Researcher: The target is shikimate kinase from Lactobacillaceae: MKITLIGFMGSGKTTVAKELSQALSLPQVDLDQLIEDRAGLSIPAYFQQFGEERFRLLEQELLVEALTGDGILSTGGGTPVQAANQAIFQSHTQPIIFLDASNATIQDRLTADGLAGRPLFEKLGLEGIINLKHNRQACYESLASDVITVDGKTPQEIAQEIINKINATV

The starting minibinder is: MSKDEIDREMERWVRKRADSGDGELYRAALEEFREYRREHRDDFDEESLRAHAARLQAAVVRL

Here is the predicted structure of the unmutated complex.
Amino acid sequence: MKITLIGFMGSGKTTVAKELSQALSLPQVDLDQLIEDRAGLSIPAYFQQFGEERFRLLEQELLVEALTGDGILSTGGGTPVQAANQAIFQSHTQPIIFLDASNATIQDRLTADGLAGRPLFEKLGLEGIINLKHNRQACYESLASDVITVDGKTPQEIAQEIINKINATV
Amino acid sequence: MSKDEIDREMERWVRKRADSGDGELYRAALEEFREYRREHRDDFDEESLRAHAARLQAAVVRL
């Protein structure tokens, strides 16, 4: 069984993936972690040595690998935005769950996580981050088999809602 | 790689992606890189500048 979680930063992909992994007794796979493990390098170190083009090819290769195995897959917010990755997702029939968070939820999570110490986020500002979210919304919706609104819900509640939706479509 | 070459590499990287839906994100990364470079002008270390560029690029593509 393969379940993939996509969504904007701050939507709770990793936390929900952990809950699903435990509830379904499936391995949790984070694509960024898989990339770092395979490369033997952190992603910043990989970029310094090889650049984005090489990174995107590795990402595509490992996405194909991750989609053919069992588990709960989570990706970074930008992974589904890449056209080559969209084609990879579309060639597979497993559930793709879009964790949809409101602007308010994203704002609260960025404030709570202390992202103010991150230069890129400070340069964009809250308005720039919300614009990025809006620009990506259609991409996530287009790939998703199911959309789950995360606002006001615990990770456990979100995971159970996903399980209920997947069981209802059998 | 000289600090001028690192700046030109960042500019090329952004220019190739400026018309994408994420273009504002890439332009923000270039502006942040240039601010970092100005702030460290007197204590410039090419390795540190390359590492900062790479950290910004990685942050952009994982957002």

Modeller: All structures and binding outcomes here are computed predictions, not laboratory measurements.

Researcher: The first variant is p.Arg17Phe + p.Tyr26Gln + p.Leu56Phe. Binder Arg17 forms a salt bridge with target Glu52, Tyr26 grazes target Glu52 and Arg56, and Leu56 grazes target Leu120.

Modeller: It scores far below the starting design, which remains the incumbent. No reliable pose emerges. Losing the charge pair may hurt, but so may altered packing among the binder's helices.

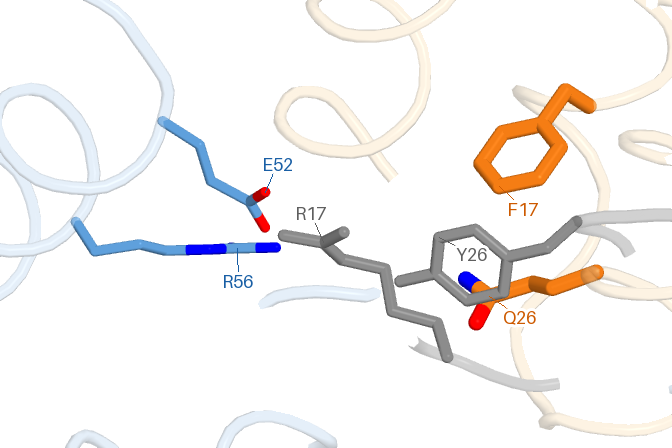
Edits p.Tyr26Gln and p.Arg17Phe near target Glu52 and Arg56, with old side chains gray, new ones orange and target residues blue. These views use one predicted model apiece and draw its polar contacts as dashes; the description keeps to bonds found in a majority of the models.

Researcher: What about p.Ala28Asp? This helix 2 alanine rests against target Lys123 and Leu124.

Modeller: The modelled interaction gets weaker, so alanine stays. Aspartate touches only Leu124, and binder Leu63 loses a backbone hydrogen bond to target Gly78. A carboxylate probably sits poorly against leucine.

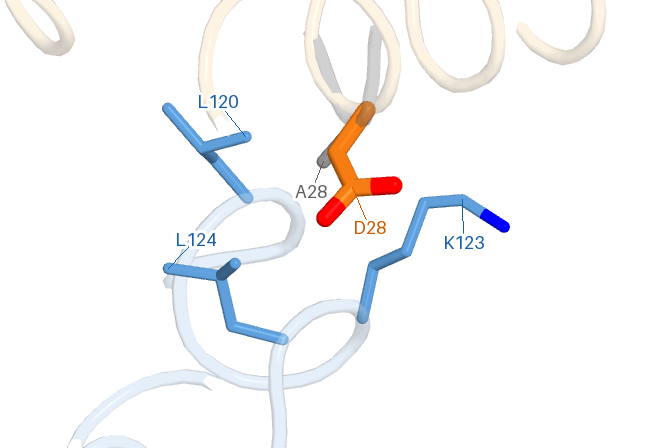
Edit p.Ala28Asp with target Leu120, Lys123 and Leu124.

Researcher: And p.Asp22Glu, in the same helix? The aspartate touches target Leu132 and pairs with target Arg136.

Modeller: This comes out ahead in the prediction and becomes the incumbent. Glutamate keeps the salt bridge and trades Leu132 for target Val81, while binder Glu24 gains contact with target Leu124. The extra methylene may let the charges pair more comfortably.

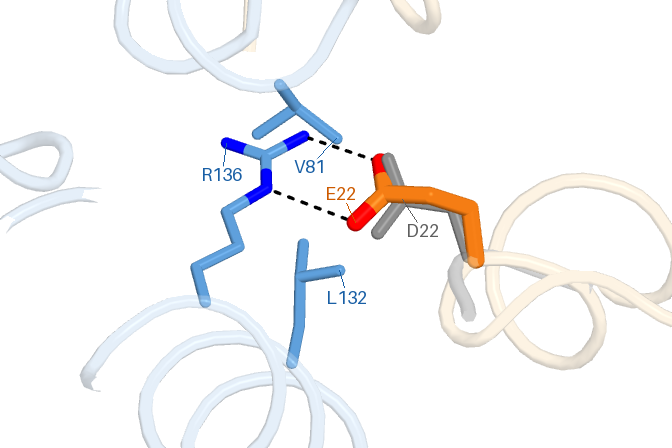
Edit p.Asp22Glu with target Val81, Leu132 and Arg136.

Researcher: How does p.Gly21Pro fare? This loop glycine's backbone hydrogen-bonds to target Asn135.

Modeller: It is expected to be a much weaker binder and is dropped. The pose changes, and proline makes no lasting target contact. Its ring restricts the backbone and removes the amide hydrogen, either of which could disrupt this loop.

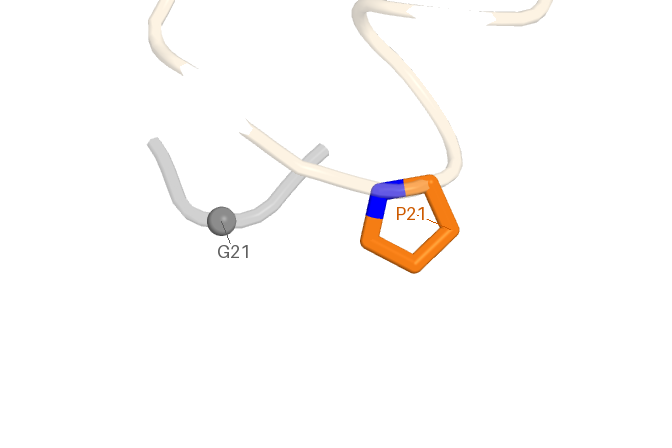
Edit p.Gly21Pro, with the old binder overlaid on the new pose.

Researcher: Consider p.Glu31Gln + p.Arg55Trp + p.Ala58Val. Binder Glu31 leans on target Lys123. In helix 3, Arg55 brushes target Pro44, and Ala58 nestles against target Ile43, Pro44 and Phe47.

Modeller: The variant scores below the incumbent and is set aside. Gln31 and Val58 keep the same partners, Trp55 skims target Arg118 and Pro119, and binder Glu22 shifts from target Val81 to Leu132. Lost charge or added bulk could be responsible.

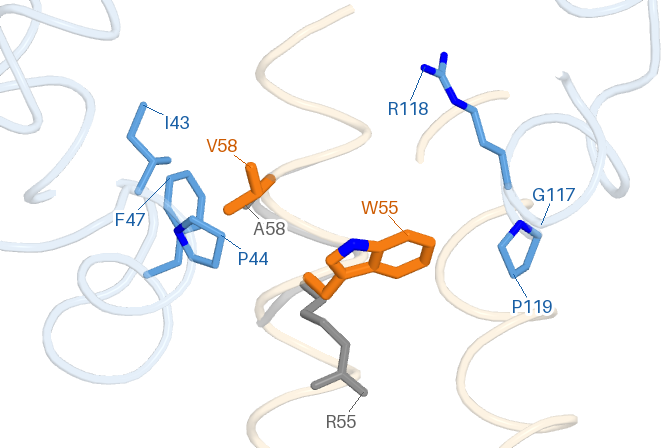
Edits p.Ala58Val and p.Arg55Trp with target Ile43, Pro44, Phe47, Arg118 and Pro119.

Researcher: What of p.Ala59Leu, in helix 3? The alanine hardly reaches target Leu120.

Modeller: The modelled interaction gets stronger, making this the incumbent. Leu59 packs against Leu120, which binder Leu25 stops touching. The longer nonpolar side chain probably fills space that alanine leaves open.

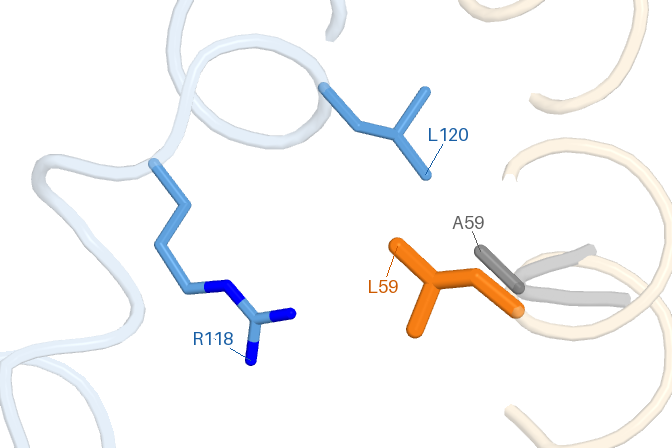
Edit p.Ala59Leu with target Arg118 and Leu120.

Researcher: And p.Gln57Phe? That helix 3 glutamine lies against target Phe47.

Modeller: It comes out behind in the prediction, so glutamine stays. The ring touches target Phe47, Glu52 and Phe55, and other contacts form, but binder Ala54 loses Phe47, Ala58 loses target Ile43, and Glu24 loses a hydrogen bond to target Asn131. The bulk may unseat helix 3 despite its added contacts.

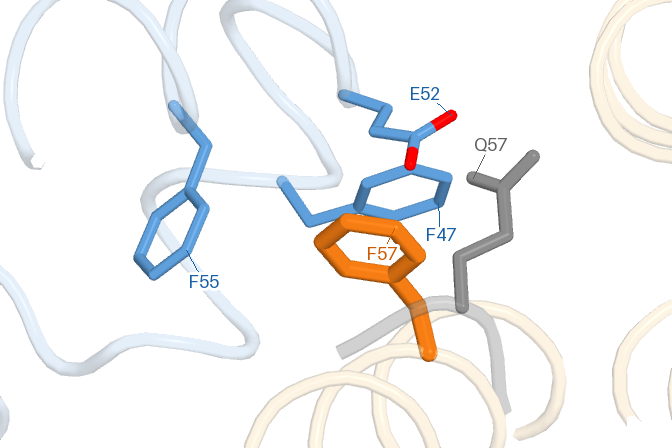
Edit p.Gln57Phe with target Phe47, Glu52 and Phe55.

Researcher: Take p.Leu63Asn. This C-terminal leucine packs against target Met9 and Phe121, and its backbone hydrogen-bonds to target Gly77, Gly78 and Arg136.

Modeller: It is expected to be a weaker binder, and leucine is retained. Asparagine loses Met9 and the Gly77 bond, while binder Ala54 and Ala58 lose target Phe47. A polar amide probably anchors the chain end less well in nonpolar surroundings.

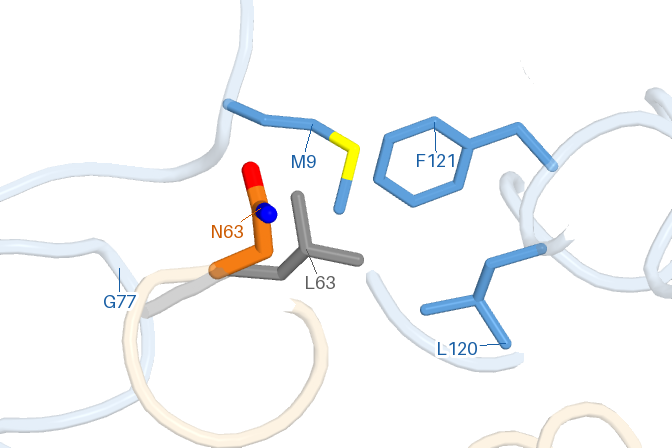
Edit p.Leu63Asn with target Met9, Gly77, Leu120 and Phe121.

Researcher: What about p.Asp43Ser + p.His52Lys + p.Val61Ala? Binder Asp43 and His52 have no persistent target contact, while Val61, in helix 3, meets target Phe47, Phe55 and Arg56.

Modeller: This scores above the incumbent and replaces it, carrying all three edits forward. Ala61 touches only Phe47, binder Ser43 and Lys52 stay off the interface, and Glu32 gains a hydrogen bond to target Leu120's backbone. Less bulk may let the helix settle, though no edit can be credited alone.

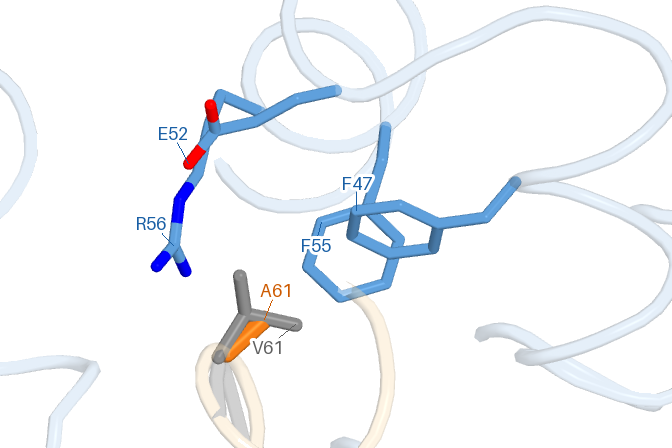
Edit p.Val61Ala with target Phe47, Glu52, Phe55 and Arg56.

Researcher: And p.Arg17His? The arginine, in helix 1, pairs with target Glu52.

Modeller: The prediction is essentially level, so the incumbent stands. Histidine hydrogen-bonds to Glu52, and binder Lys16 takes over the salt bridge, perhaps compensating, while Trp13 loses its bond to that glutamate.

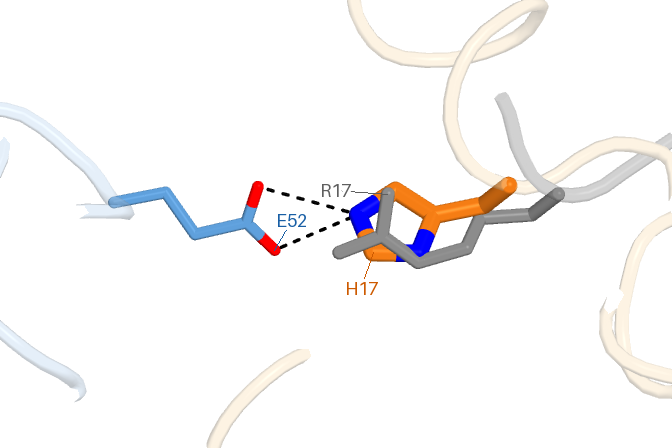
Edit p.Arg17His with target Glu52.

Researcher: How about p.Ala29Gly? This helix 2 alanine just brushes target Leu120.

Modeller: It scores about even and is not adopted. Glycine still brushes Leu120, although binder Leu63 loses its bond to target Gly77. The methyl group apparently contributes little.

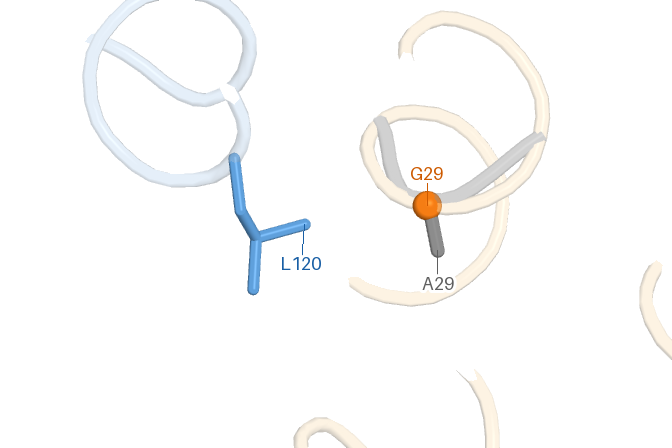
Edit p.Ala29Gly with target Leu120.

Researcher: Consider p.Asp42Gly + p.Glu47Asp + p.Leu63Ile. Binder Asp42, in a loop, has no stable target partner, Glu47 grazes target Gln48, and Leu63 sits against target Met9 and Phe121.

Modeller: The modelled interaction hardly changes, and the incumbent remains. Each new residue keeps its predecessor's contacts. Binder Leu25 regains target Leu120, and Arg62 adds a backbone bond to target Gly77. The outlying acidic residues seem tolerant of change.

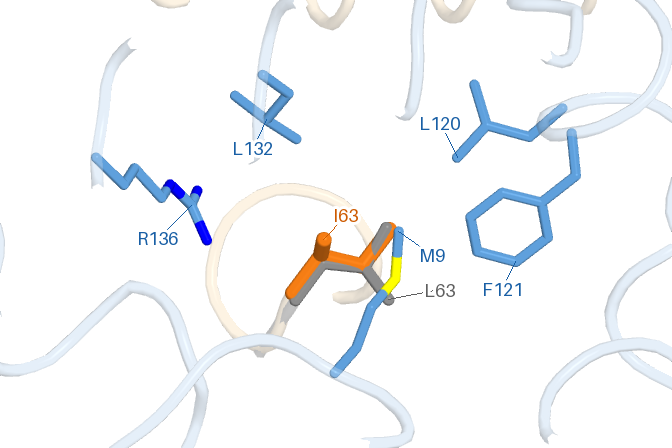
Edit p.Leu63Ile with target Met9, Leu120, Phe121, Leu132 and Arg136.

Researcher: And p.Leu63Ile alone, at that contact with target Met9 and Phe121?

Modeller: It roughly ties in the prediction, so leucine stays. Isoleucine preserves the packing and backbone bonds, and binder Leu25 again reaches target Leu120. Given the asparagine result, nonpolar character seems to matter more than branching.

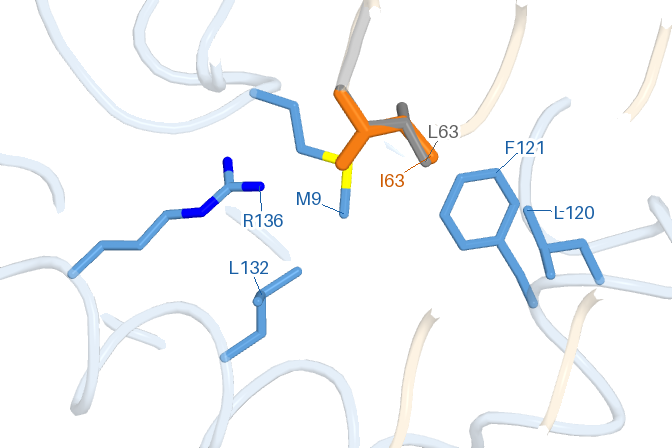
Edit p.Leu63Ile alone, with target Met9, Leu120, Phe121, Leu132 and Arg136.

Researcher: What does p.Glu35Asp do? The glutamate, in helix 2, forms a salt bridge with target Lys123.

Modeller: Expected binding is much the same, leaving the incumbent in place. Aspartate keeps the bridge, and binder Glu32 swaps its bond to target Leu120 for a bridge to Lys123. The flexible lysine probably accommodates either length.

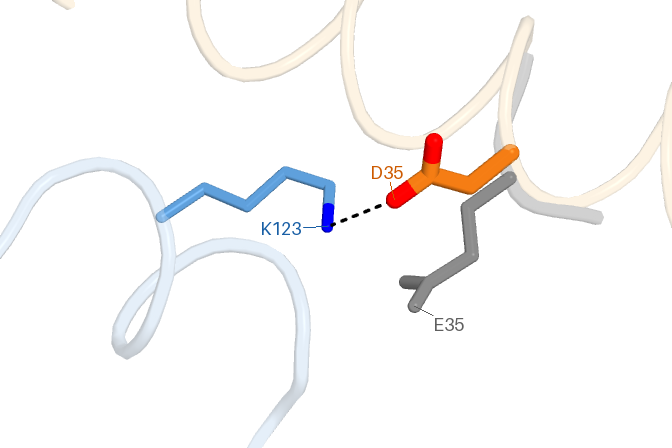
Edit p.Glu35Asp with target Lys123.

Researcher: Take p.Glu32Tyr + p.Arg50Leu + p.Ala58Tyr. Binder Glu32 touches target Pro119 and Lys123 and bonds to Leu120's backbone. Arg50 skims target Gln48, and Ala58 faces target Ile43, Pro44 and Phe47.

Modeller: It falls far behind in the prediction and is discarded. Tyr32 keeps the packing without the hydrogen bond, and Leu50 settles against Gln48. Tyr58 keeps alanine's partners, but binder Arg62 loses Ile43. Crowding at 58 is plausible, as is a cost from removing the acid at 32.

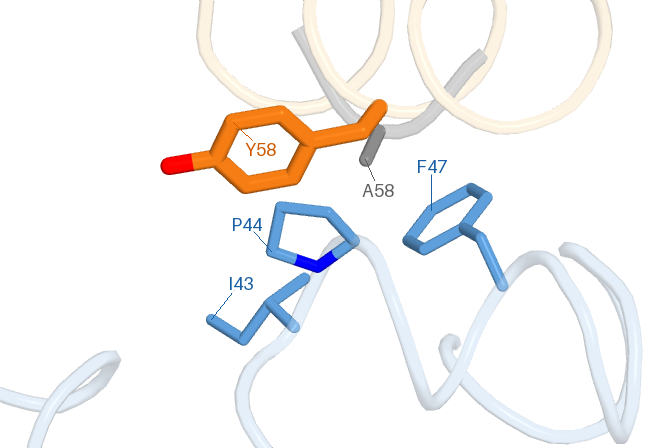
Edit p.Ala58Tyr with target Ile43, Pro44 and Phe47.

Researcher: And p.Glu22Asn + p.Glu47Asn + p.Ala58Phe? Binder Glu22 contacts target Val81 and Arg136, Glu47 grazes target Gln48, and Ala58 meets target Ile43, Pro44 and Phe47.

Modeller: It scores far below the incumbent, which stays. There is no trustworthy pose to inspect. Asparagine cannot form the Arg136 salt bridge, and phenylalanine may be too large, but their effects cannot be separated.

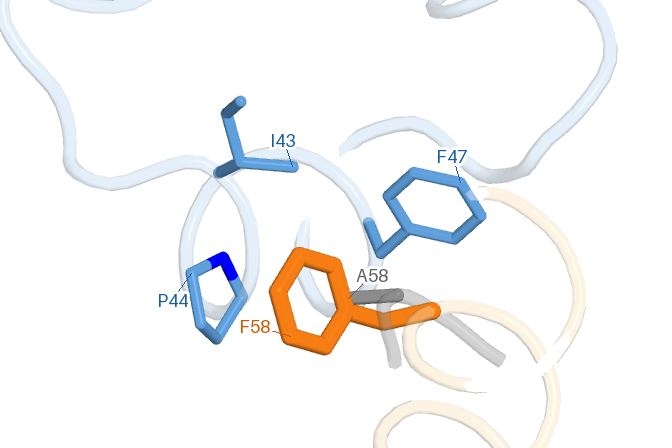
Edit p.Ala58Phe with target Ile43, Pro44 and Phe47.

Researcher: Which design is best overall?

Modeller: The one carrying p.Asp22Glu + p.Asp43Ser + p.His52Lys + p.Ala59Leu + p.Val61Ala. It scores far above the start, with a confidently predicted interface.

Its sequence is: MSKDEIDREMERWVRKRADSGEGELYRAALEEFREYRREHRDSFDEESLRAKAARLQALVARL

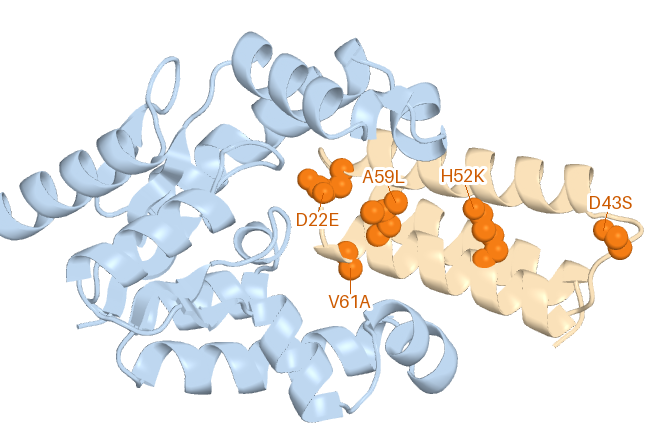
The final complex, with target pale blue, binder pale orange and side chains that differ from the start as orange spheres.

Researcher: What does this target want from a binder?

Modeller: The predictions favor nonpolar side chains sized to fit: leucine at binder position 59 against target Leu120, and leucine or isoleucine at 63 against target Met9 and Phe121, with the backbone bonded to target Gly77, Gly78 and Arg136. Alanine suits binder positions 58 and 61 beside target Phe47, although that evidence comes only from combined edits.

Around this packing, they favor glutamate at binder 22 for target Arg136, either acid at 35 for target Lys123, arginine or histidine at 17 for target Glu52, and glycine at 21 by target Asn135. The best design also pairs binder Arg62 with target Asp32, a contact no edit tests.

They argue against proline at binder 21, aspartate at 28, phenylalanine at 57, asparagine at 63 and, less certainly, anything larger than alanine at 58.